# Nanobody substitutions against antibiotic biosynthesis monooxygenase

The target is a bacterial antibiotic biosynthesis monooxygenase: MEKLTVLAEMRARTGKESQLRSALLDLVGPTHAEEGCLDYDLHESLDEKGLFWFYENWTSAEALEKHLGSAHLQALPAKLEGLLDGPVRIIRCRRLHAPKSSGGSAGR

The starting nanobody, numbered sequentially along its chain, is: EVQLVESGGGLVQAGGSLRLSCAASGSISFIFKMGWYRQAPGKQRVVVASINVLGFTDYSNSVKGRFTISRDNAKNTVYLQMNSLKPEDTAVYYCWLLDLLNNEYWGQGTQVTVSS

A model of the two together, with the target as the first chain:
Amino acid sequence: MEKLTVLAEMRARTGKESQLRSALLDLVGPTHAEEGCLDYDLHESLDEKGLFWFYENWTSAEALEKHLGSAHLQALPAKLEGLLDGPVRIIRCRRLHAPKSSGGSAGR
Amino acid sequence: EVQLVESGGGLVQAGGSLRLSCAASGSISFIFKMGWYRQAPGKQRVVVASINVLGFTDYSNSVKGRFTISRDNAKNTVYLQMNSLKPEDTAVYYCWLLDLLNNEYWGQGTQVTVSS
């Protein structure tokens, strides 16, 4: 099973930006503790207020499956009720090249 | 193998409602998304609505506010509630399933006809 990259996009309703940010930040700790989570990085757009992205790397499709079935992910839609402007997009990607080496870690 | 079985199509007057359902069965891997596409006579098959494994939905602009997609995870079944139907909604509606391994599966389609 090859590694998977995921890009997840969430856009806040006007006036709900802080609430969305807080709800998404709450996912970071529990997700970092999951076996097979290589990266789970929340970003906020500098160009569009209230637009957020997760950049994720998983050791395998099985690791991603366990993540998507986790209690903290399964609870997410209810926590985001009323906070979103438009759909949540979850896009699975295959990395096409080796990442640039940094920080000395070879285990990613 | 995966099989998708649609039901609920038929004839309805403009302004009316229909509810489509699609049950997935067989050797199903992890379901990533399910949804509905439609193909009107002489046109290409286009997306109508989708719902992912977490319950997040997406709709084409032409159906927003009129159609609602939902899912019963225990039954691997997806539903499309179609309200305020218009003659332009006339099409064959296809159930669609995308698994986590990027395999796609399609139903045989169910005809929806909206008369004026």

Every structure and binding outcome here comes from computation, not measurement.

## Mutant 1: F56L/D99E

In the starting nanobody, F56 of CDR2 rests against target P77, L80, L84 and V88, while D99 of CDR3 makes a backbone hydrogen bond to target R92. Does F56L/D99E outperform the starting design at binding?

Prediction: No, it underperforms, and the starting design remains the current lead. No reliable pose emerges. Leucine may fill the hydrophobic patch less fully than a ring, though either substitution could be responsible.

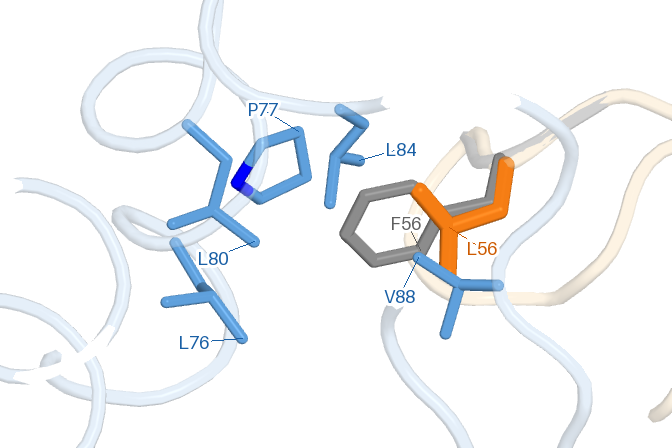
F56L is overlaid on the earlier pose, with the old side chain gray, the new one orange, and target residues including P77, L80 and V88 blue. Throughout, dashed lines are the polar contacts of just the one model drawn; some don't hold up in repeat predictions, and the text doesn't count them.

## Mutant 2: V53A/F56Y

Binder V53, which touches target L68, shrinks to alanine, and F56 gains a hydroxyl beside target L80 and V88. How does V53A/F56Y compare with the current lead in affinity?

Prediction: It falls short, and its position on the target is uncertain. Alanine might not reach L68, or the hydroxyl might be costly to bury among nonpolar side chains.

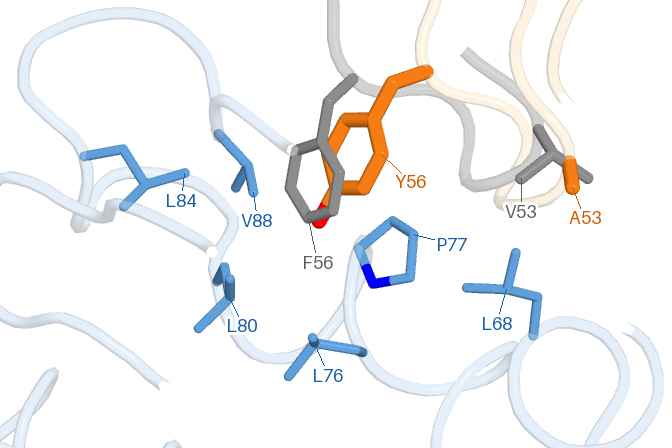
V53A and F56Y are shown with target L68, P77, L80 and V88.

## Mutant 3: F30Y/D58E

Binder F30, in CDR1, lies against target E65 and L68, and binder D58 touches target P87. If F30Y/D58E were made, would it lose grip on the target?

Prediction: No, its grip would tighten, and it becomes the current lead. Y30 meets target A61, E62 and E65, with a backbone hydrogen bond to E65. E58 keeps the P87 contact, and binder L98 now reaches target R92. Tyrosine plausibly suits this acidic stretch of helix better than phenylalanine, but its share of the gain cannot be separated from that of D58E.

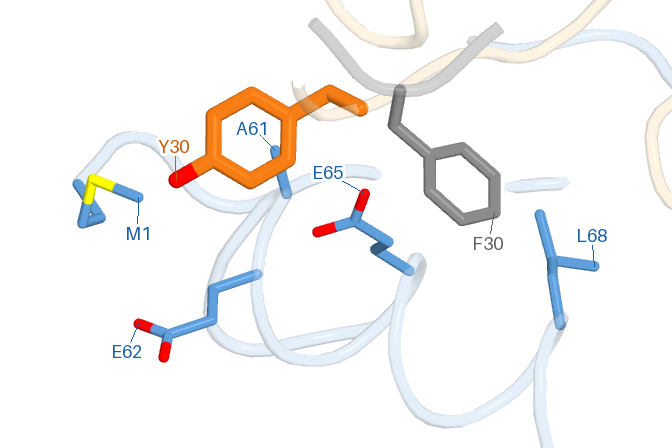
F30Y is shown with target A61, E62, E65 and L68.

## Mutant 4: F56Y/N102G

Binder F56 now sits against target L76, P77, L80 and V88, and binder N102 hydrogen bonds to target R92. Does F56Y/N102G outperform the current lead?

Prediction: No, it underperforms by a wide margin, with no dependable pose. Glycine removes a hydrogen-bonding side chain and may make CDR3 too flexible, although the tyrosine could also contribute.

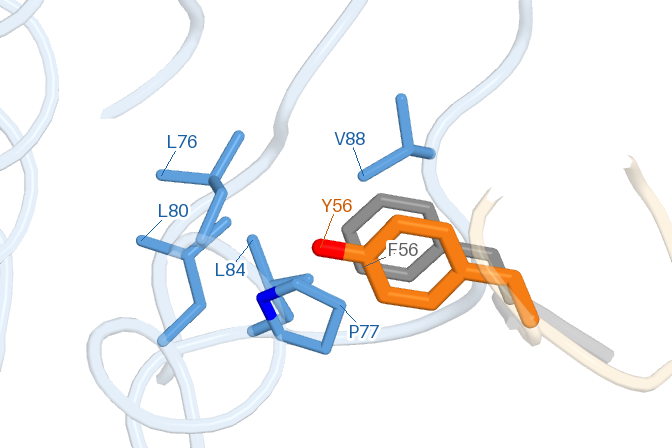
F56Y is shown among target L76, P77, L80 and V88.

## Mutant 5: Y30R/F32L

Two CDR1 rings are replaced: Y30, beside target A61, E62 and E65, and F32, which lies on target I90 and R92. How does the affinity of Y30R/F32L compare with that of the current lead?

Prediction: It falls far short and cannot be placed with confidence. Arginine looks like a natural partner for the glutamates, but any attraction apparently fails to make up for the loss of two broad aromatic surfaces.

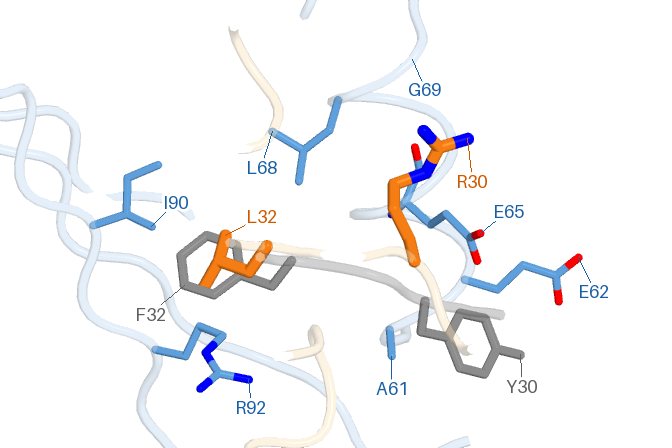
Y30R and F32L are shown with target E62, E65, I90 and R92.

## Mutant 6: E58K/L101F

Binder E58, next to target P87, reverses its charge, and binder L101, next to target A61, becomes aromatic. Would E58K/L101F lose grip on the target?

Prediction: Yes, its grip would loosen greatly, and no clear binding mode remains. Lysine may be repelled by target R89, just along the chain from P87, or phenylalanine may crowd the helix at A61.

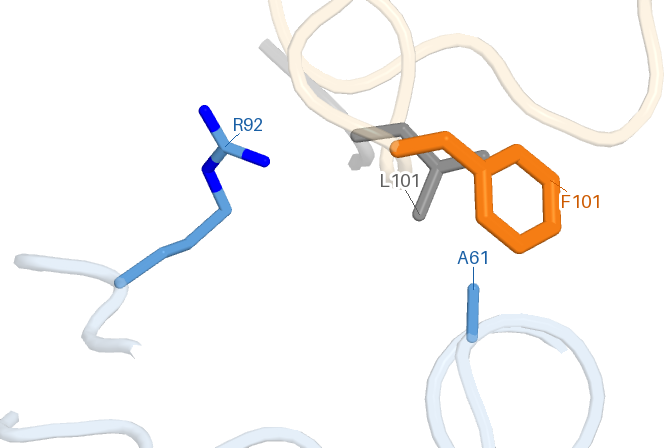
L101F is shown with target A61 and R92.

## Mutant 7: D99G/L101P

Both substitutions fall in CDR3, where D99 makes its backbone hydrogen bond to target R92 and L101 touches target A61. Does D99G/L101P outperform the current lead?

Prediction: No, it underperforms severely, leaving the contacts uncertain. A backbone bond depends on loop shape, and flexible glycine together with restrictive proline could easily alter that shape.

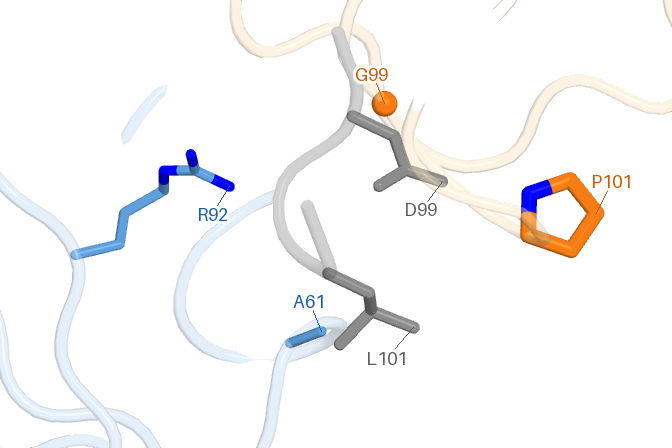
D99G and L101P are overlaid on the earlier pose beside target A61 and R92.

## Mutant 8: F32V/L98K

Binder F32 covers target I90 and R92, and binder L98 leans on the same arginine. How does F32V/L98K compare with the current lead in affinity?

Prediction: It falls far short, without a trustworthy pose. Valine offers the target strand less surface, and lysine puts a positive charge near R92, so both substitutions plausibly disturb the same spot.

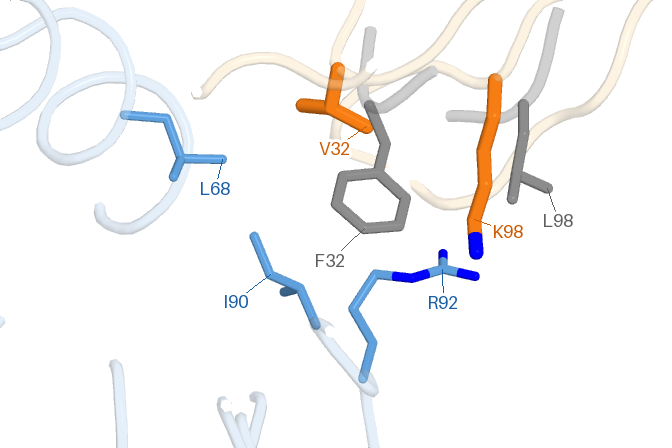
F32V and L98K are overlaid on the earlier pose near target I90 and R92.

## Mutant 9: F56M/D99R

Methionine replaces binder F56 against target L76, P77, L80 and V88, while arginine replaces binder D99, a backbone partner of target R92. If F56M/D99R were made, would it lose grip?

Prediction: Yes, its grip would loosen sharply, and its placement is unclear. Repulsion between the arginines is one possible cause, and trading a rigid ring for a flexible chain is another.

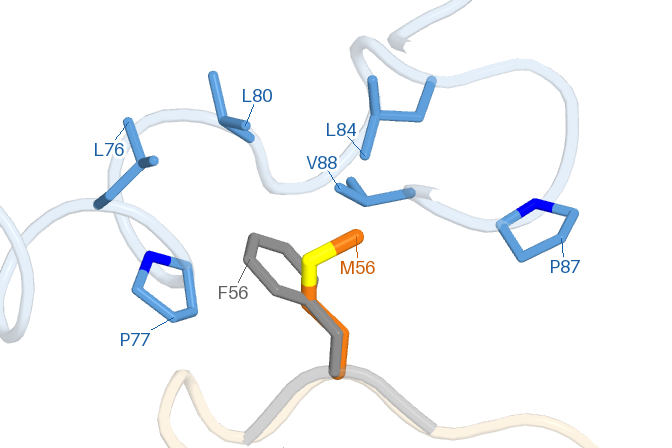
F56M is overlaid on the earlier pose among target L76, P77, L80 and V88.

## Mutant 10: L54F/L100I

Binder L54 touches target L68 and L73. Binder L100 contacts target L64, E65 and L68 and has a backbone hydrogen bond to R92. Does L54F/L100I outperform the current lead?

Prediction: No, it underperforms heavily and finds no convincing pose. Both positions stay hydrophobic, which suggests a problem of shape, from either the larger ring or the shifted branch.

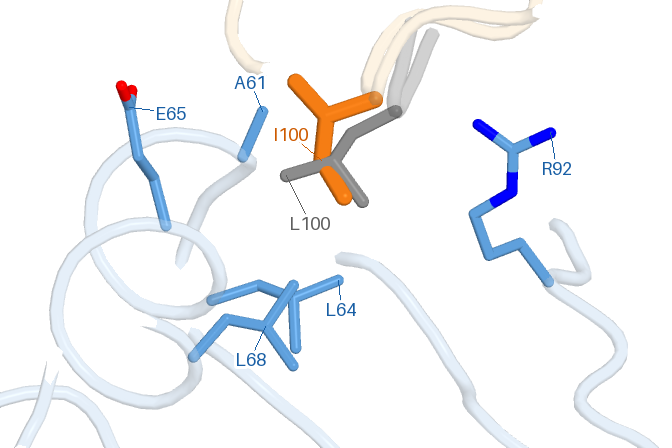
L100I is shown with target L64, E65, L68 and R92.

## Mutant 11: V53S/L100K

Binder V53 touches target L68 and makes a backbone hydrogen bond to Q74, while binder L100 lies against target L64, E65 and L68. How does V53S/L100K compare with the current lead in affinity?

Prediction: It falls far short, with no reliable contacts to inspect. Lysine could in principle pair with E65, but two polar side chains are probably a poor match for the leucines of this helix.

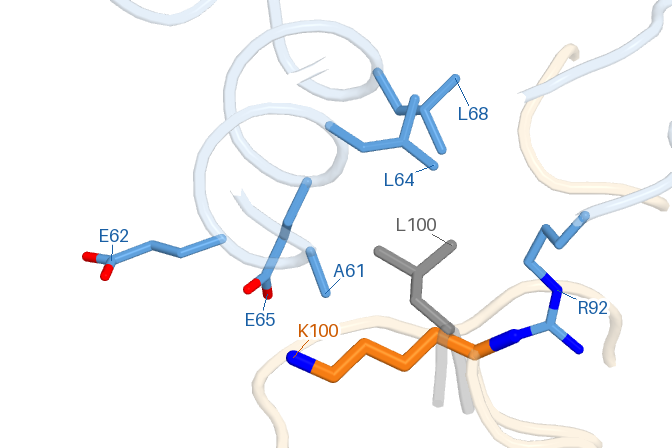
L100K is shown with target L64, E65 and L68.

## Mutant 12: F56Y/L98D

Binder F56 gains a hydroxyl beside target L76, P77, L80 and V88, and binder L98, resting on target R92, becomes acidic. Would F56Y/L98D lose grip on the target?

Prediction: No, its grip would tighten, and both substitutions join the current lead. D98 forms a salt bridge with R92, and Y56 shifts to target L84, P87 and V88. Binder N52 gains a hydrogen bond to the V88 backbone, and binder L54 and E58 reach target I90 and R89, respectively. Binder Y30 gives up target A61, E62 and its backbone bond to E65.

Since F56Y also appears in two losing mutants, the salt bridge is the likelier source of the gain, though neither substitution is tested alone.

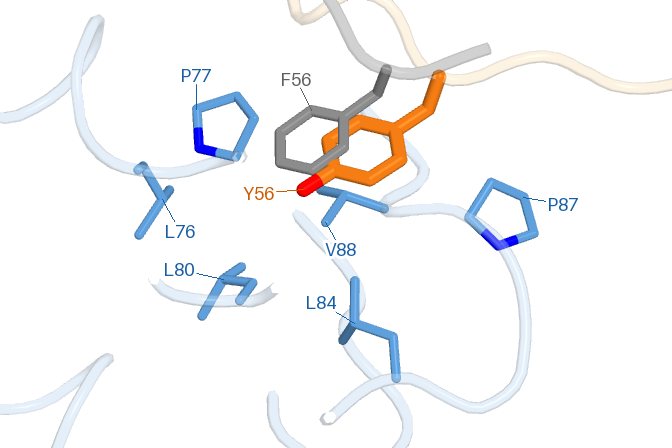
F56Y is shown with target P77, L84, P87 and V88.

## Mutant 13: N52K/L100W

Binder N52 hydrogen bonds to the backbone of target V88. Binder L100 now touches target E65 and keeps its backbone bond to R92. Does N52K/L100W outperform the current lead?

Prediction: No, it underperforms by a large margin. W100 spreads over target L4, A61, L64, L68, I90 and R92 and hydrogen bonds to E65, while binder Y30 regains A61. However, K52 has no steady partner, binder Y56 loses target L84, and binder E58 loses target P87 and R89. The added contact in CDR3 seemingly cannot repay what CDR2 gives up.

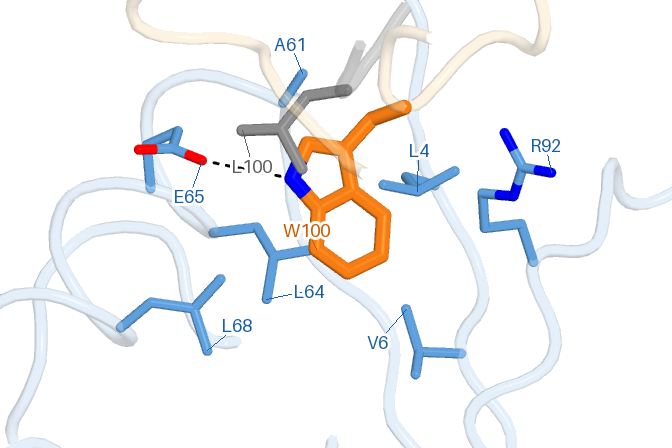
L100W is shown with target L4, L64, E65, L68 and R92.

## Mutant 14: F32Y/L54Y

Binder F32 and L54 both touch target I90, and F32 also covers target R92. How does F32Y/L54Y compare with the current lead in affinity?

Prediction: It falls far short, and the pose is unresolved. The nonpolar surface around I90 may offer the hydroxyls no partners, and position 54 may lack room for a ring.

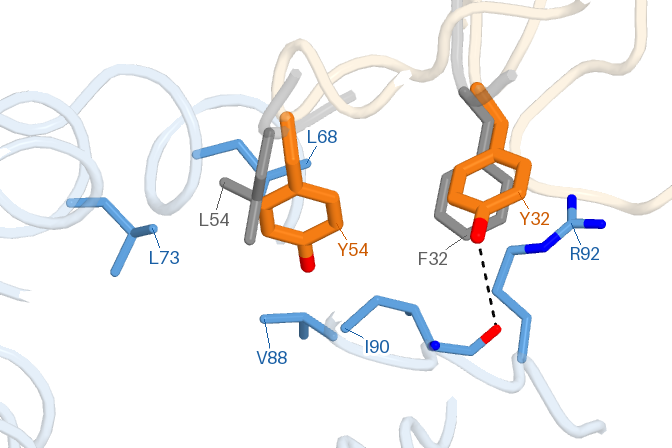
F32Y and L54Y are shown with target L68, L73, I90 and R92.

## Mutant 15: Y30K/Y56L

Binder Y30 rests on target E65, and binder Y56 on target L84, P87 and V88. If Y30K/Y56L were made, would it lose grip?

Prediction: Yes, its grip would loosen greatly. K30 only grazes E65, and L56 touches target P77 and V88. Binder L54 moves from target I90 to L73, while binder N52 loses its bond to V88 and binder E58 leaves target R89. The ring at 56 may help hold CDR2 against the target strand, though losing the ring at 30 could matter too.

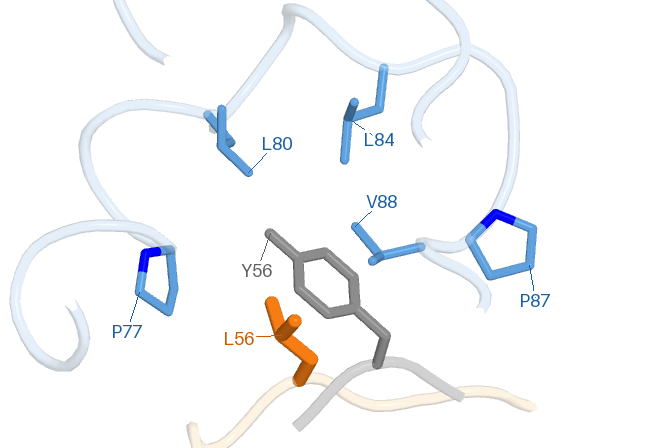
Y56L is shown with target P77, L84, P87 and V88.

## Mutant 16: L100I/L101D

Binder L100 touches target E65 and bonds through its backbone to R92, while binder L101 only brushes target A61 and R92. Does L100I/L101D outperform the current lead?

Prediction: Yes, it outperforms, and both substitutions carry forward. I100 keeps the backbone bond and settles against target A61 and L64, a plausible nonpolar match. D101 remains at the fringe, so the contacts do not explain any part it plays. Isoleucine is evidently acceptable here, which casts suspicion on L54F in mutant 10, although the background differs.

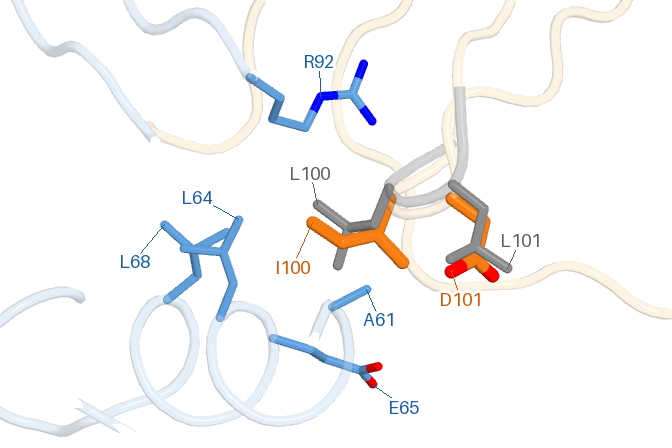
L100I and L101D are shown with target A61, L64, E65 and R92.

## Mutant 17: L54F/E58Q

Binder L54 now touches target L73 and I90. Binder E58 lies against target P87 and R89, forming a salt bridge with the arginine. How does L54F/E58Q compare with the current lead in affinity?

Prediction: It falls far short and has no credible pose. Neutral glutamine cannot keep the salt bridge, and another loss with an aromatic residue at 54 suggests that space there is limited.

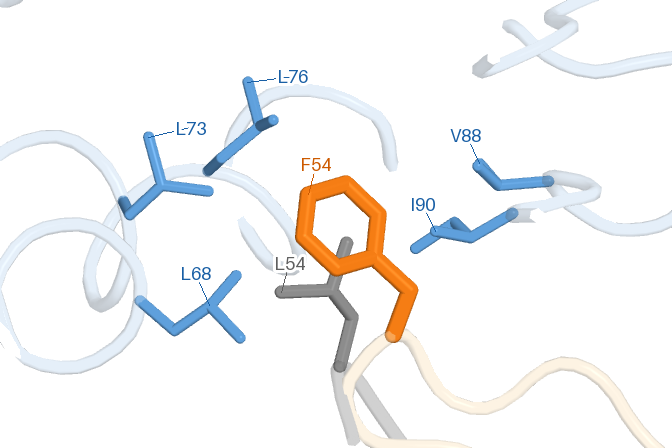
L54F is shown with target L68, L73 and I90.

## Mutant 18: Y30L/L54I

Binder Y30 lies across target E65 and L68, and binder L54 contacts target L73 and I90. Would Y30L/L54I lose grip on the target?

Prediction: Yes, its grip would loosen sharply, and the new contacts are uncertain. Leucine may cover the helix less well than tyrosine, and even moving a branch at position 54 could spoil a close fit.

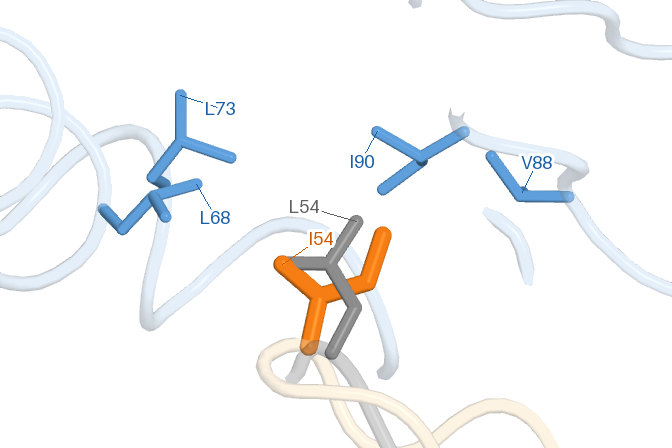
L54I is shown with target L73, V88 and I90.

## Mutant 19: S29G/N52F

Binder S29, in CDR1, has no lasting contact with the target, whereas binder N52 hydrogen bonds to the backbone of target V88. Does S29G/N52F outperform the current lead?

Prediction: No, it underperforms severely, with no well-defined pose. Phenylalanine adds bulk and cannot make the side-chain hydrogen bond. That is the likelier cause, though glycine could also unsettle CDR1.

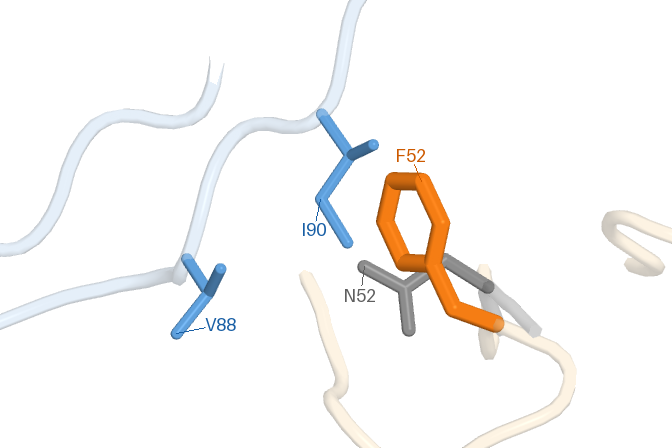
N52F is shown with target V88 and I90.

## What this target wants from a binder

The best design overall is mutant 16, which carries F30Y/F56Y/D58E/L98D/L100I/L101D. It is predicted to bind far better than the starting nanobody, and its interface is modelled with moderate confidence.

Its sequence is: EVQLVESGGGLVQAGGSLRLSCAASGSISYIFKMGWYRQAPGKQRVVVASINVLGYTEYSNSVKGRFTISRDNAKNTVYLQMNSLKPEDTAVYYCWLDDIDNNEYWGQGTQVTVSS

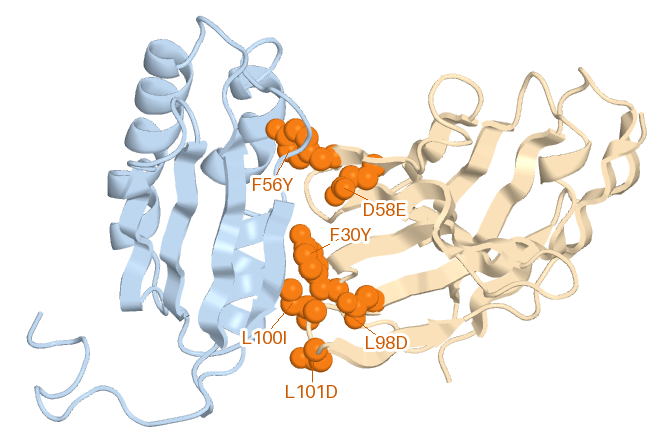
The final complex shows the target in pale blue and the binder in pale orange, with side chains that differ from the start as orange spheres.

The predictions favor a hydrophobic interface supported by acidic partners for the target's arginines. Binder D98 pairs with target R92, and binder E58 with target R89. Binder D99 and I100 also hold R92 through backbone hydrogen bonds, and the small polar N52 bonds to the backbone of target V88.

Aliphatic side chains are favored at binder V53, L54 and I100, which together cover target A61, L64, L68, L73 and I90. Rings are favored at binder Y30 against target E65 and L68, at F32 against target I90 and R92, and at Y56 against target P77, L84, P87 and V88.

The predictions disfavor removing those rings, adding positive charge to the binding loops, placing bulky residues at 52, 54 or 100, and putting glycine or proline into CDR3. Because every mutant carries two substitutions, each preference is an inference from pairs rather than a rule established for one position.